# Side-chain edits in a nanobody against a MobA-like protein

The target is a MobA-like NTP transferase domain-containing protein from Hyphomicrobiales. The site is a largely helical, hydrophobic surface, with exposed backbone and some acidic side chains around it.

Target sequence: MLTAVIDVRGEPIQLTATLGPLVRGVVEGLVGTAMLVARRHSEDITSIADAAGCRVLVAETWAEGFARAVTNAPGAGILVIDAGLQLGPDFWPLLTDKLPVLGNRPAATEPALRSGFVSPLRALGDVFNNLTGRVTRESALLLPPGRARELAQAKADPFAQHYGQMLVRLKASVTRIDLR

Starting nanobody (VHH): EVQLVESGGGVVQPGGSLRLSCAASGFTISSYLMYWYRQAAGIERELIASILKGGSKLYVDSVKGRFTISRDNSENTMYLQMNSLRAEDTGLYYCARFNFNDARPRLSFGGSSFYWGQGTLVTVSS

Predicted structure:
Amino acid sequence: MLTAVIDVRGEPIQLTATLGPLVRGVVEGLVGTAMLVARRHSEDITSIADAAGCRVLVAETWAEGFARAVTNAPGAGILVIDAGLQLGPDFWPLLTDKLPVLGNRPAATEPALRSGFVSPLRALGDVFNNLTGRVTRESALLLPPGRARELAQAKADPFAQHYGQMLVRLKASVTRIDLR
Amino acid sequence: EVQLVESGGGVVQPGGSLRLSCAASGFTISSYLMYWYRQAAGIERELIASILKGGSKLYVDSVKGRFTISRDNSENTMYLQMNSLRAEDTGLYYCARFNFNDARPRLSFGGSSFYWGQGTLVTVSS
């Protein structure tokens, strides 16, 4: 089972948008728990975590918090999500099919769509990202246990890495919530 | 035992309004993350709205400005006010609760839909 590690950077309500789609993953037995990485204590974040039954880890940086989250989930694959990112309904069936055959390869969704439009400039960026295996915070990122441990030991930001040709792209819809 | 019962669905013309209710028993709705989902024919359920303990509300883009989630803690009931309805809003609407401590597969109420109600059908047609 995967452990979800969520970077809580923005408004607390973005966290509920990310947590909601995880219900399907928990029911299907793909996700065991979630860990919330925050920069400071917050009553709103604590209230969400208590209501959801997940942990909050407070750290000065995302990389430090990510490393601590991985340490608290030994042997688990890690689903890394930036708060405000919403997994689409097609994500869980796709993951059910792909997870057994991924082996030790990292995987990431296509970057989030806004208003269902992909600009020509974004499309060009996507080609370069596919060549390098670069994953931005506009994707959900799946790390096998070994890769997650390597990044944690190095205190590396998983969203600042180039995963190379090992990276598997998951053709699943994701969106970024707009709080306006 | 935990129960969620949706009601208020029906047939309505485009531009019309409906108010859905989700009556909860066996738990206190203000202690959980509460959601509205919908399922159109041939697709998986999708999140459309959520509400926090403090009353903060979240909506997906396709319903923003048209739908309002709310709850009445004294009645242990959550609501979805749906205005300016469109044909693409047709579907089965579910309320849900979420908590990782209670979300074990063996604790599901029938199939893969634990923490769901039975759903209430909304049909938007001219």

Numbering runs sequentially along each chain, not by an antibody scheme. All structures and changes in binding here are computed, not measured. Each mutant is compared with the parent sequence, meaning the best design so far.

## Ser50→Tyr

Ser50, in the binder's CDR2, hydrogen-bonds to target Thr16. For the Ser50→Tyr mutant, the predicted strength of binding shrinks. No reliable pose emerges, but a tyrosine ring may simply be too big to sit this close to the helix.

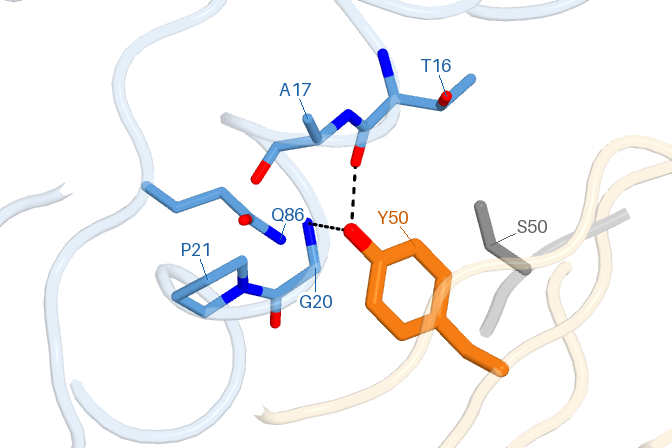
Ser50→Tyr near target Thr16, Ala17 and Gly20, with the old side chain gray, the new one orange and target residues blue. Each close-up shows one of several predicted models, with close polar atoms joined by dashes; the description keeps to bonds found in a majority of the models.

## Ser50→Arg and Phe100→Val

The same serine changes along with CDR3's Phe100, which lies against target Leu22, Val26, Thr33, Ala34, Gly53 and Cys54 and shares a backbone hydrogen bond with Ala52. The pair yields a binder predicted to grip less firmly than the parent sequence. Its placement is uncertain; a crowded arginine or the missing ring could be responsible.

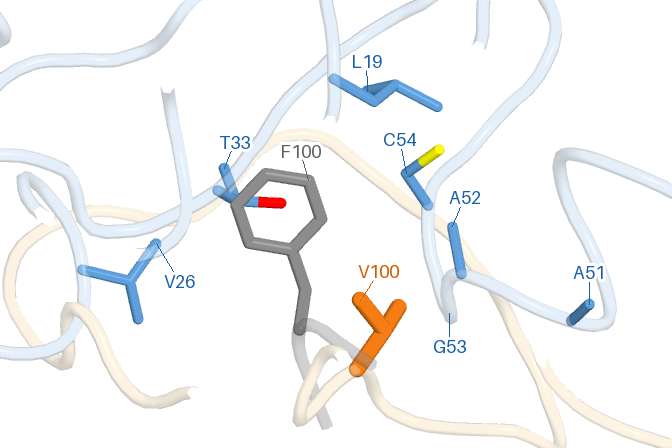
Phe100→Val laid onto the parent's pose, near target Val26, Thr33 and Ala52.

## Ser50→Thr and Phe100→Tyr

Here the serine facing target Thr16 gains a methyl, and the ring beside target Leu22 and Val26 gains a hydroxyl. Following these edits, computed binding is reduced. I suspect the tyrosine hydroxyl is costly to bury, but there is no dependable structure and neither edit is tested alone.

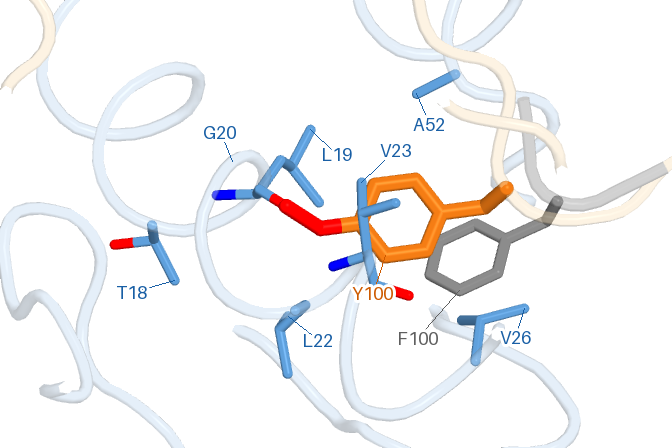
Phe100→Tyr near target Leu19, Leu22, Val23 and Val26.

## Lys57→Leu and Ala103→Met

Binder Lys57 grazes target Ile13, while Ala103 in CDR3 rests on target Val26. Making them leucine and methionine is likely a setback for predicted binding. The complex is too uncertain to show why, though adding hydrophobic surface near the site is evidently not enough.

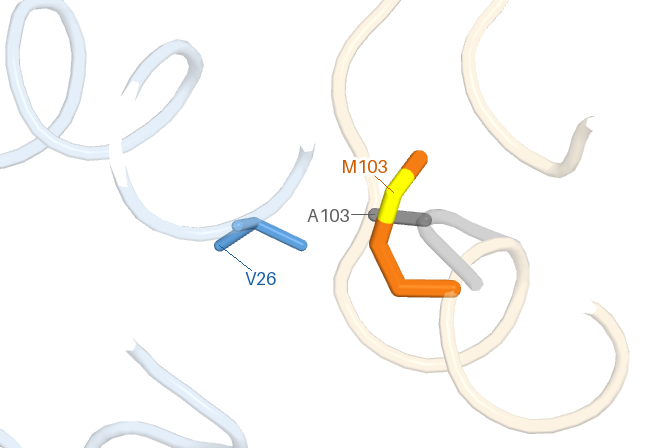
Ala103→Met beside target Val26.

## Leu58→Met

Leu58 in CDR2 covers target Ile13, Thr16 and Ala17. Swap in methionine and the nanobody ends up a weaker binder in the prediction. The new contacts are unresolved, but a flexible, unbranched chain may fit this helix less snugly than leucine.

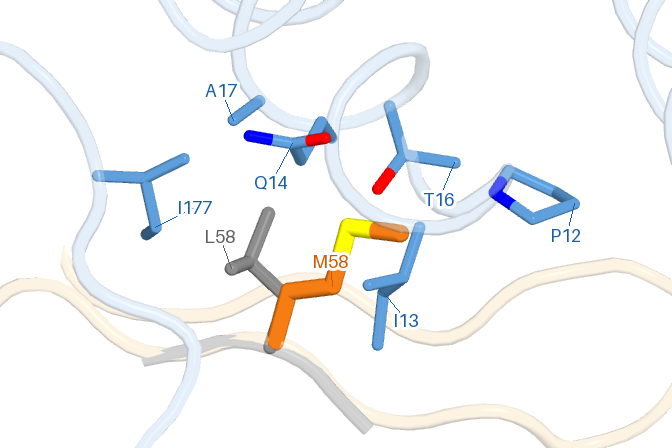
Leu58→Met laid onto the parent's pose, near target Ile13, Thr16 and Ala17.

## Leu33→Tyr and Asn99→Gly

Leu33 in CDR1 nestles among target Leu19, Ile48 and Ala52. Binder Asn99 also touches that alanine and hydrogen-bonds to the backbone of target Ala51. With tyrosine and glycine in their places, expected binding strength falls. Without a trustworthy pose, crowding by the ring and loss of the asparagine's hydrogen bond are both plausible causes.

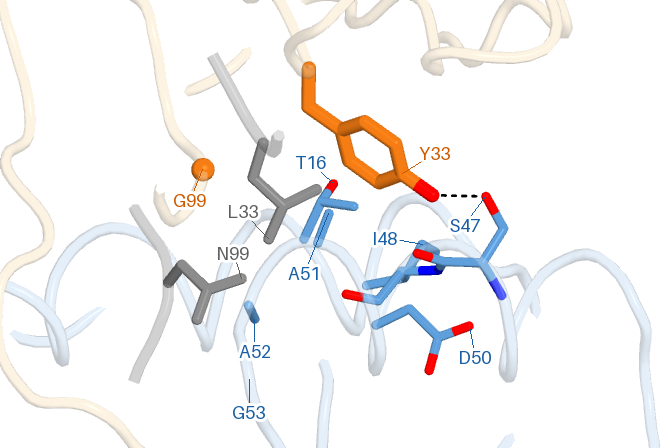
Leu33→Tyr and Asn99→Gly near target Ile48, Ala51 and Ala52.

## Lys53→Asp and Phe100→Trp

Binder Lys53 only brushes target Ser47, whereas Phe100 occupies the patch around target Val26, Ala34 and Cys54. Aspartate and tryptophan here yield a binder modelled to hold less firmly, with no settled pose. The indole may be oversized, or the new negative charge may be unwelcome beside the helix carrying target Asp44.

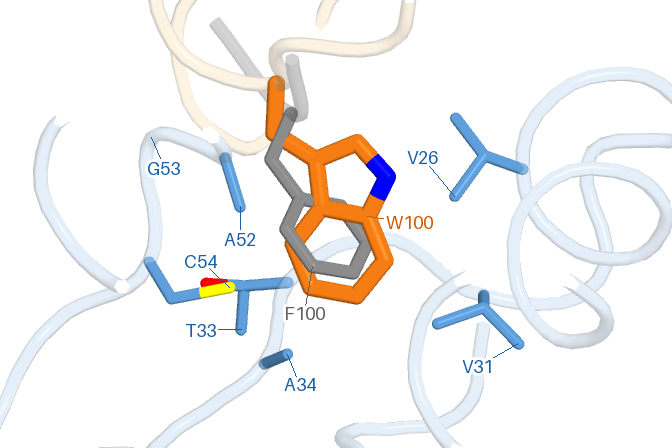
Phe100→Trp near target Val26, Val31, Ala34 and Cys54.

## Phe98→Tyr

Phe98 in CDR3 sits against target Leu22, Val23 and Ala52. Following Phe98→Tyr, predicted binding is reduced. The geometry is uncertain, but those target side chains are all nonpolar, so the added hydroxyl probably sheds water without finding a partner.

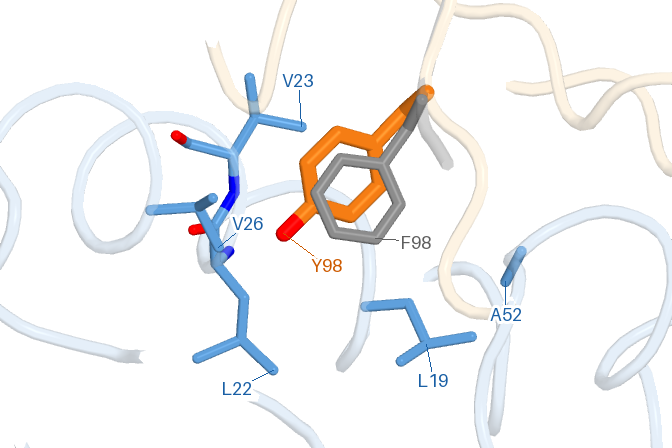
Phe98→Tyr laid onto the parent's pose, near target Leu22, Val23 and Ala52.

## Leu33→Ile and Ser113→Ala

Binder Leu33 contacts target Leu19, Ile48 and Ala52, while Ser113 in CDR3 has no consistent partner. Changing them to isoleucine and alanine is predicted to be a setback. No clear pose results. Altered branching at the contacting position seems the likelier cause, though an effect on the CDR3 loop cannot be excluded.

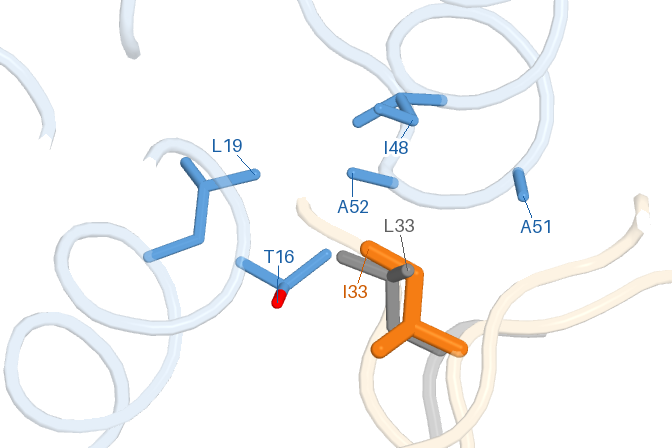
Leu33→Ile near target Leu19, Ile48 and Ala52.

## Phe100→Val

This time the binder's ring against target Val26, Thr33 and Cys54 is changed alone. Put in valine and the binder ends up weaker by calculation. The mutant cannot be placed reliably, but valine presumably leaves the patch underfilled when no other side chain covers it.

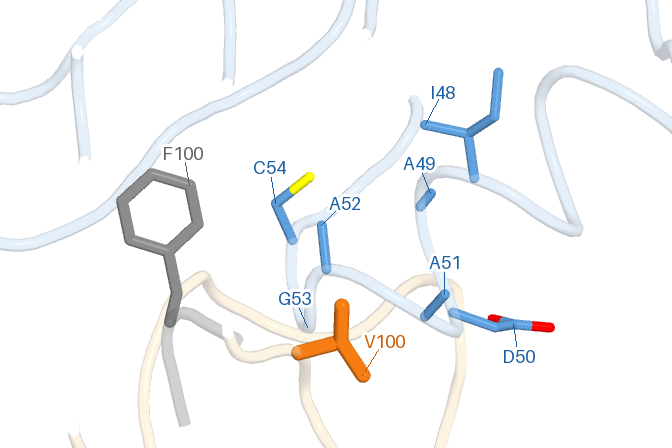
Phe100→Val laid onto the parent's pose, near target Ala52, Gly53 and Cys54.

## Pro105→Trp

Pro105 in CDR3 skims target Val26 and Val27. For the Pro105→Trp mutant, predicted binding strength persists at about the same level. The tryptophan finds no lasting contact, which probably explains why its bulk buys nothing. Elsewhere, binder Asp61 comes near the like-charged target Asp178. The starting design remains the parent sequence.

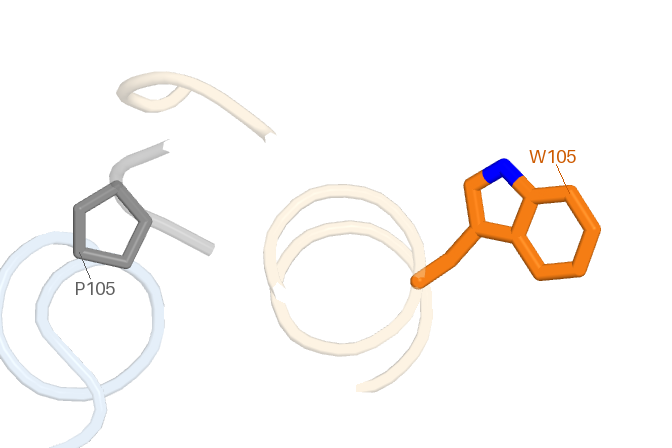
Pro105→Trp, with the old binder laid onto the new pose.

## Ser56→Lys and Phe109→Pro

Ser56 in CDR2 just reaches target Ile13, and Phe109 in CDR3 makes no persistent contact. Lysine and proline here yield a binder predicted to grip more firmly, and both edits enter the parent sequence.

Lys56 lies against target Asp44 and forms a salt bridge with it, while Pro109 stays off the interface. A long, positive side chain reaching an acid at the rim is the natural explanation, although proline could also help by restricting the loop.

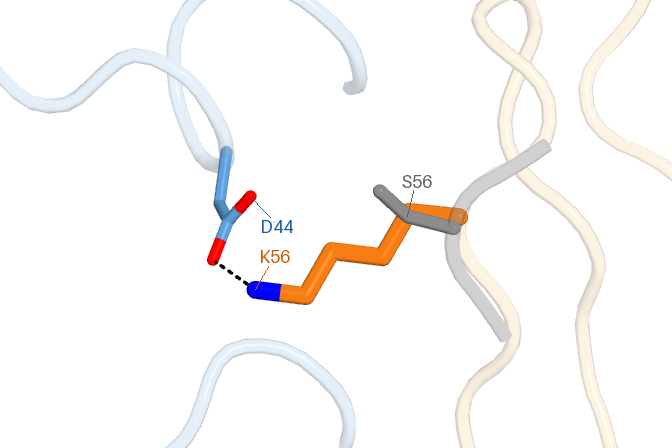
Ser56→Lys beside target Asp44, with the old binder laid onto the new pose.

## Leu58→Ile and Asn99→Tyr

In this parent, binder Leu58 rests on target Pro12 and Ile13, and binder Asn99 still bonds to the backbone of target Ala51 and touches Ala52. Following the change to isoleucine and tyrosine, computed binding is sharply reduced. No credible pose is found. Isoleucine's branching may fit poorly, or the ring may be unable to stand in for the small amide.

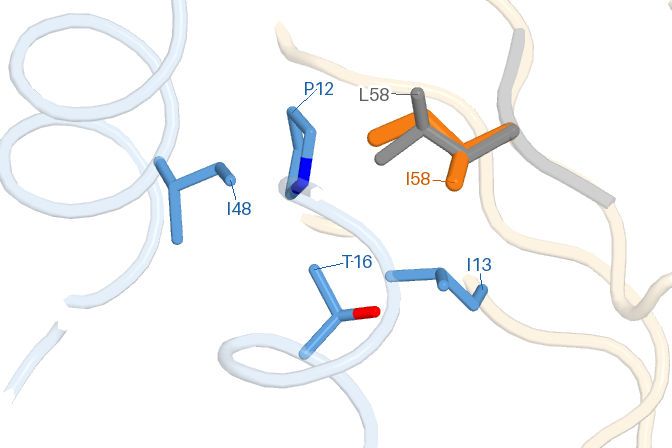
Leu58→Ile near target Pro12, Ile13 and Thr16.

## Leu52→Met and Ser112→Lys

Leu52 in CDR2 leans on target Ile48, and Ser112 in CDR3 lightly touches target Val27. Methionine and lysine here are likely a major setback for modelled binding. With the pose undetermined, I can only suggest poorer packing on the isoleucine or a charge brought too near a nonpolar surface.

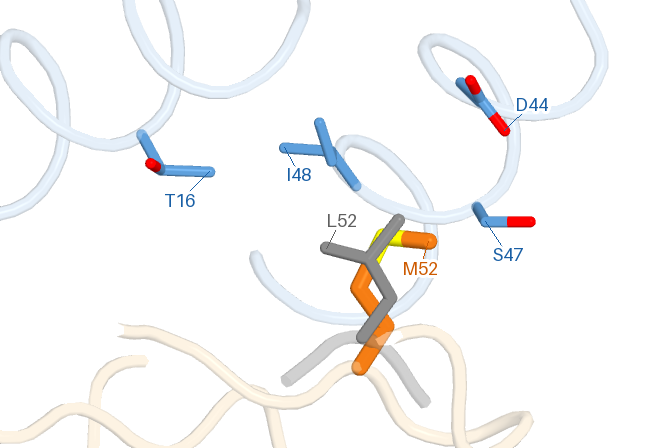
Leu52→Met near target Asp44, Ser47 and Ile48.

## Leu58→Ser

This edit shortens the binder leucine covering target Pro12 and Ile13. Swap in serine and the nanobody is expected to end up a weaker binder, so leucine stays. The contacts cannot be assigned, but serine is probably too small and polar. Together with the methionine result, this suggests that both shape and hydrophobicity matter here.

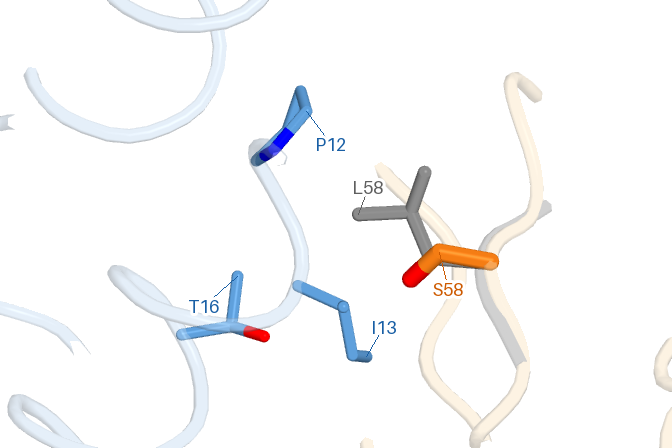
Leu58→Ser laid onto the parent's pose, near target Pro12, Ile13 and Thr16.

## Asp102→Phe

Asp102 in CDR3 has no stable contact with the target. For the Asp102→Phe mutant, the predicted strength of binding grows, and the edit is carried forward.

The pose shifts. Phe102 settles against target Leu19, Leu22, Val23, Val26, Ala34, Ala52 and Cys54 and makes a backbone hydrogen bond with Ala52, much as binder Phe100 does in the starting design. In the binder's framework, Leu47 meets target Ile177, while Ser62 and the backbone of Asp61 hydrogen-bond to target Asp178. In exchange, binder Tyr35 loses its packing and hydrogen bond with target Gly20, and binder Phe98 leaves target Leu22. Burying a ring where a carboxylate would be unwelcome seems to outweigh these losses.

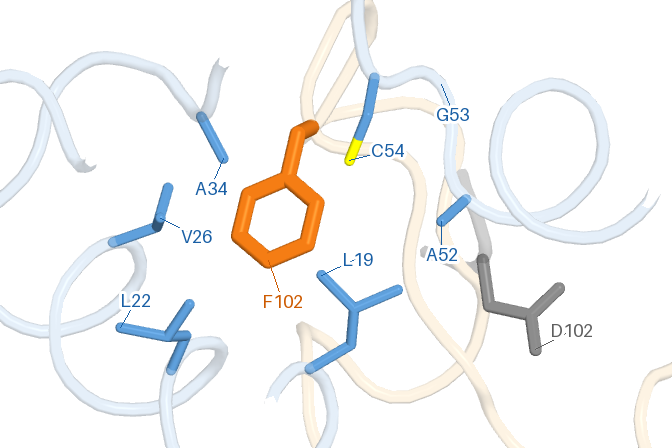
Asp102→Phe near target Leu22, Val26, Ala34 and Cys54, with the old binder laid onto the new pose.

## Ser50→Val and Phe100→Val

Binder Ser50 now only grazes target Ile13 and Thr16, and binder Phe100 lies on target Val23 and Val26. Valine at both positions yields a binder predicted to grip far more firmly, and this becomes the parent sequence.

Val50 packs against target Thr16, and Val100 keeps the ring's partners. Binder Phe102 gains target Val31 and Thr33 while leaving Leu19, and the framework contacts from Leu47 to target Ile177 and from Ser62 to target Asp178 disappear.

Recall that Phe100→Val alone weakens predicted binding in the starting design. My reading is that, with Phe102 now filling the patch, a smaller neighbour lets it seat better. Valine may also suit position 50 once serine no longer makes its hydrogen bond. Neither edit is isolated in this background, so the gain belongs to the pair.

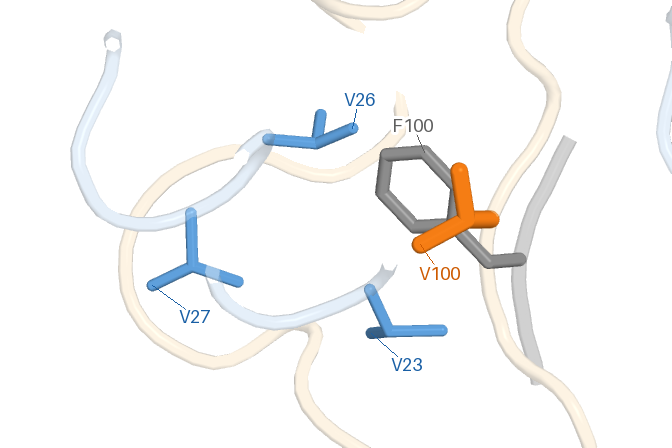
Phe100→Val near target Val23, Val26 and Val27.

## Phe102→Gly and Ser113→Thr

Binder Phe102 contacts target Val26, Val31, Thr33, Ala34, Ala52 and Cys54, while binder Ser113 brushes target Val23 and Val27. Swap in glycine and threonine and the binder ends up far weaker in the prediction, so neither is kept.

Neither new residue holds a steady contact, and the backbone bond to target Ala52 is gone. Target Val23 now meets binder Phe114 instead of Val100. Losing the ring is the likeliest cause, though the threonine may contribute.

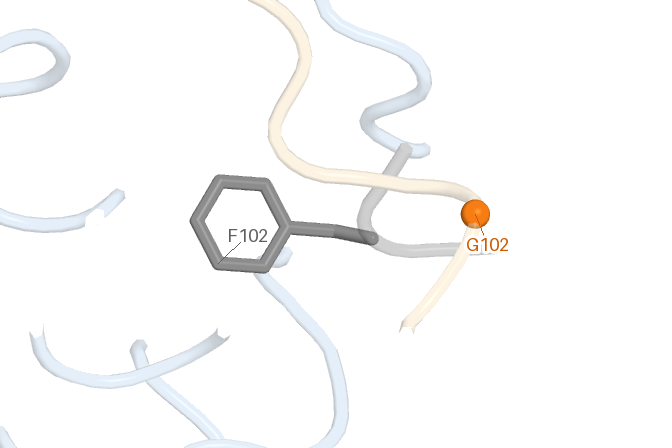
Phe102→Gly, with the old binder laid onto the new pose.

## Ser50→Val, Ser56→Lys, Phe100→Val, Asp102→Phe and Phe109→Pro together

The best design carries these edits, has a confidently modelled interface and is predicted to bind far better than the start.

Final sequence: EVQLVESGGGVVQPGGSLRLSCAASGFTISSYLMYWYRQAAGIERELIAVILKGGKKLYVDSVKGRFTISRDNSENTMYLQMNSLRAEDTGLYYCARFNVNFARPRLSPGGSSFYWGQGTLVTVSS

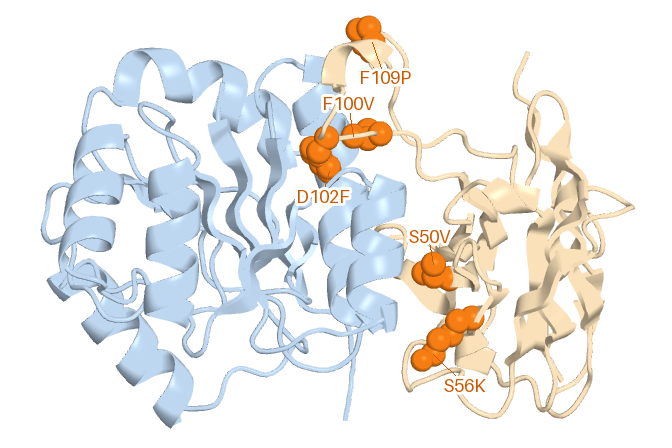
The whole final complex, with the target pale blue, the binder pale orange and side chains that differ from the start as orange spheres.

For this target, the predictions favor a CDR3 phenylalanine in the patch formed by target Val26, Val31, Thr33, Ala34 and Cys54. Binder Phe102 supplies it, and its backbone and that of Ala103 hydrogen-bond to target Ala52 and Gly53. With that ring in place, compact valines at binder positions 50 and 100 are favored as a pair. Binder Phe98 extends the nonpolar cover over target Leu19, Gly20 and Val23.

Around this core, the favored design keeps leucines at binder positions 33, 52 and 58, against target Ala51, Ile48 and the Pro12–Ile13 stretch respectively, and offers Lys56 to target Asp44. Binder Tyr35 hydrogen-bonds to the backbone of target Thr16, and framework Val60 and Asp61 meet the target's C-terminal tail.

The predictions argue against tyrosine at binder positions 50 and 98, methionine or serine at 58, and removing the ring from the hydrophobic patch with nothing to replace it. Changes to binder Leu33, Leu52 and Asn99 also look unfavorable, although that evidence comes only from paired edits.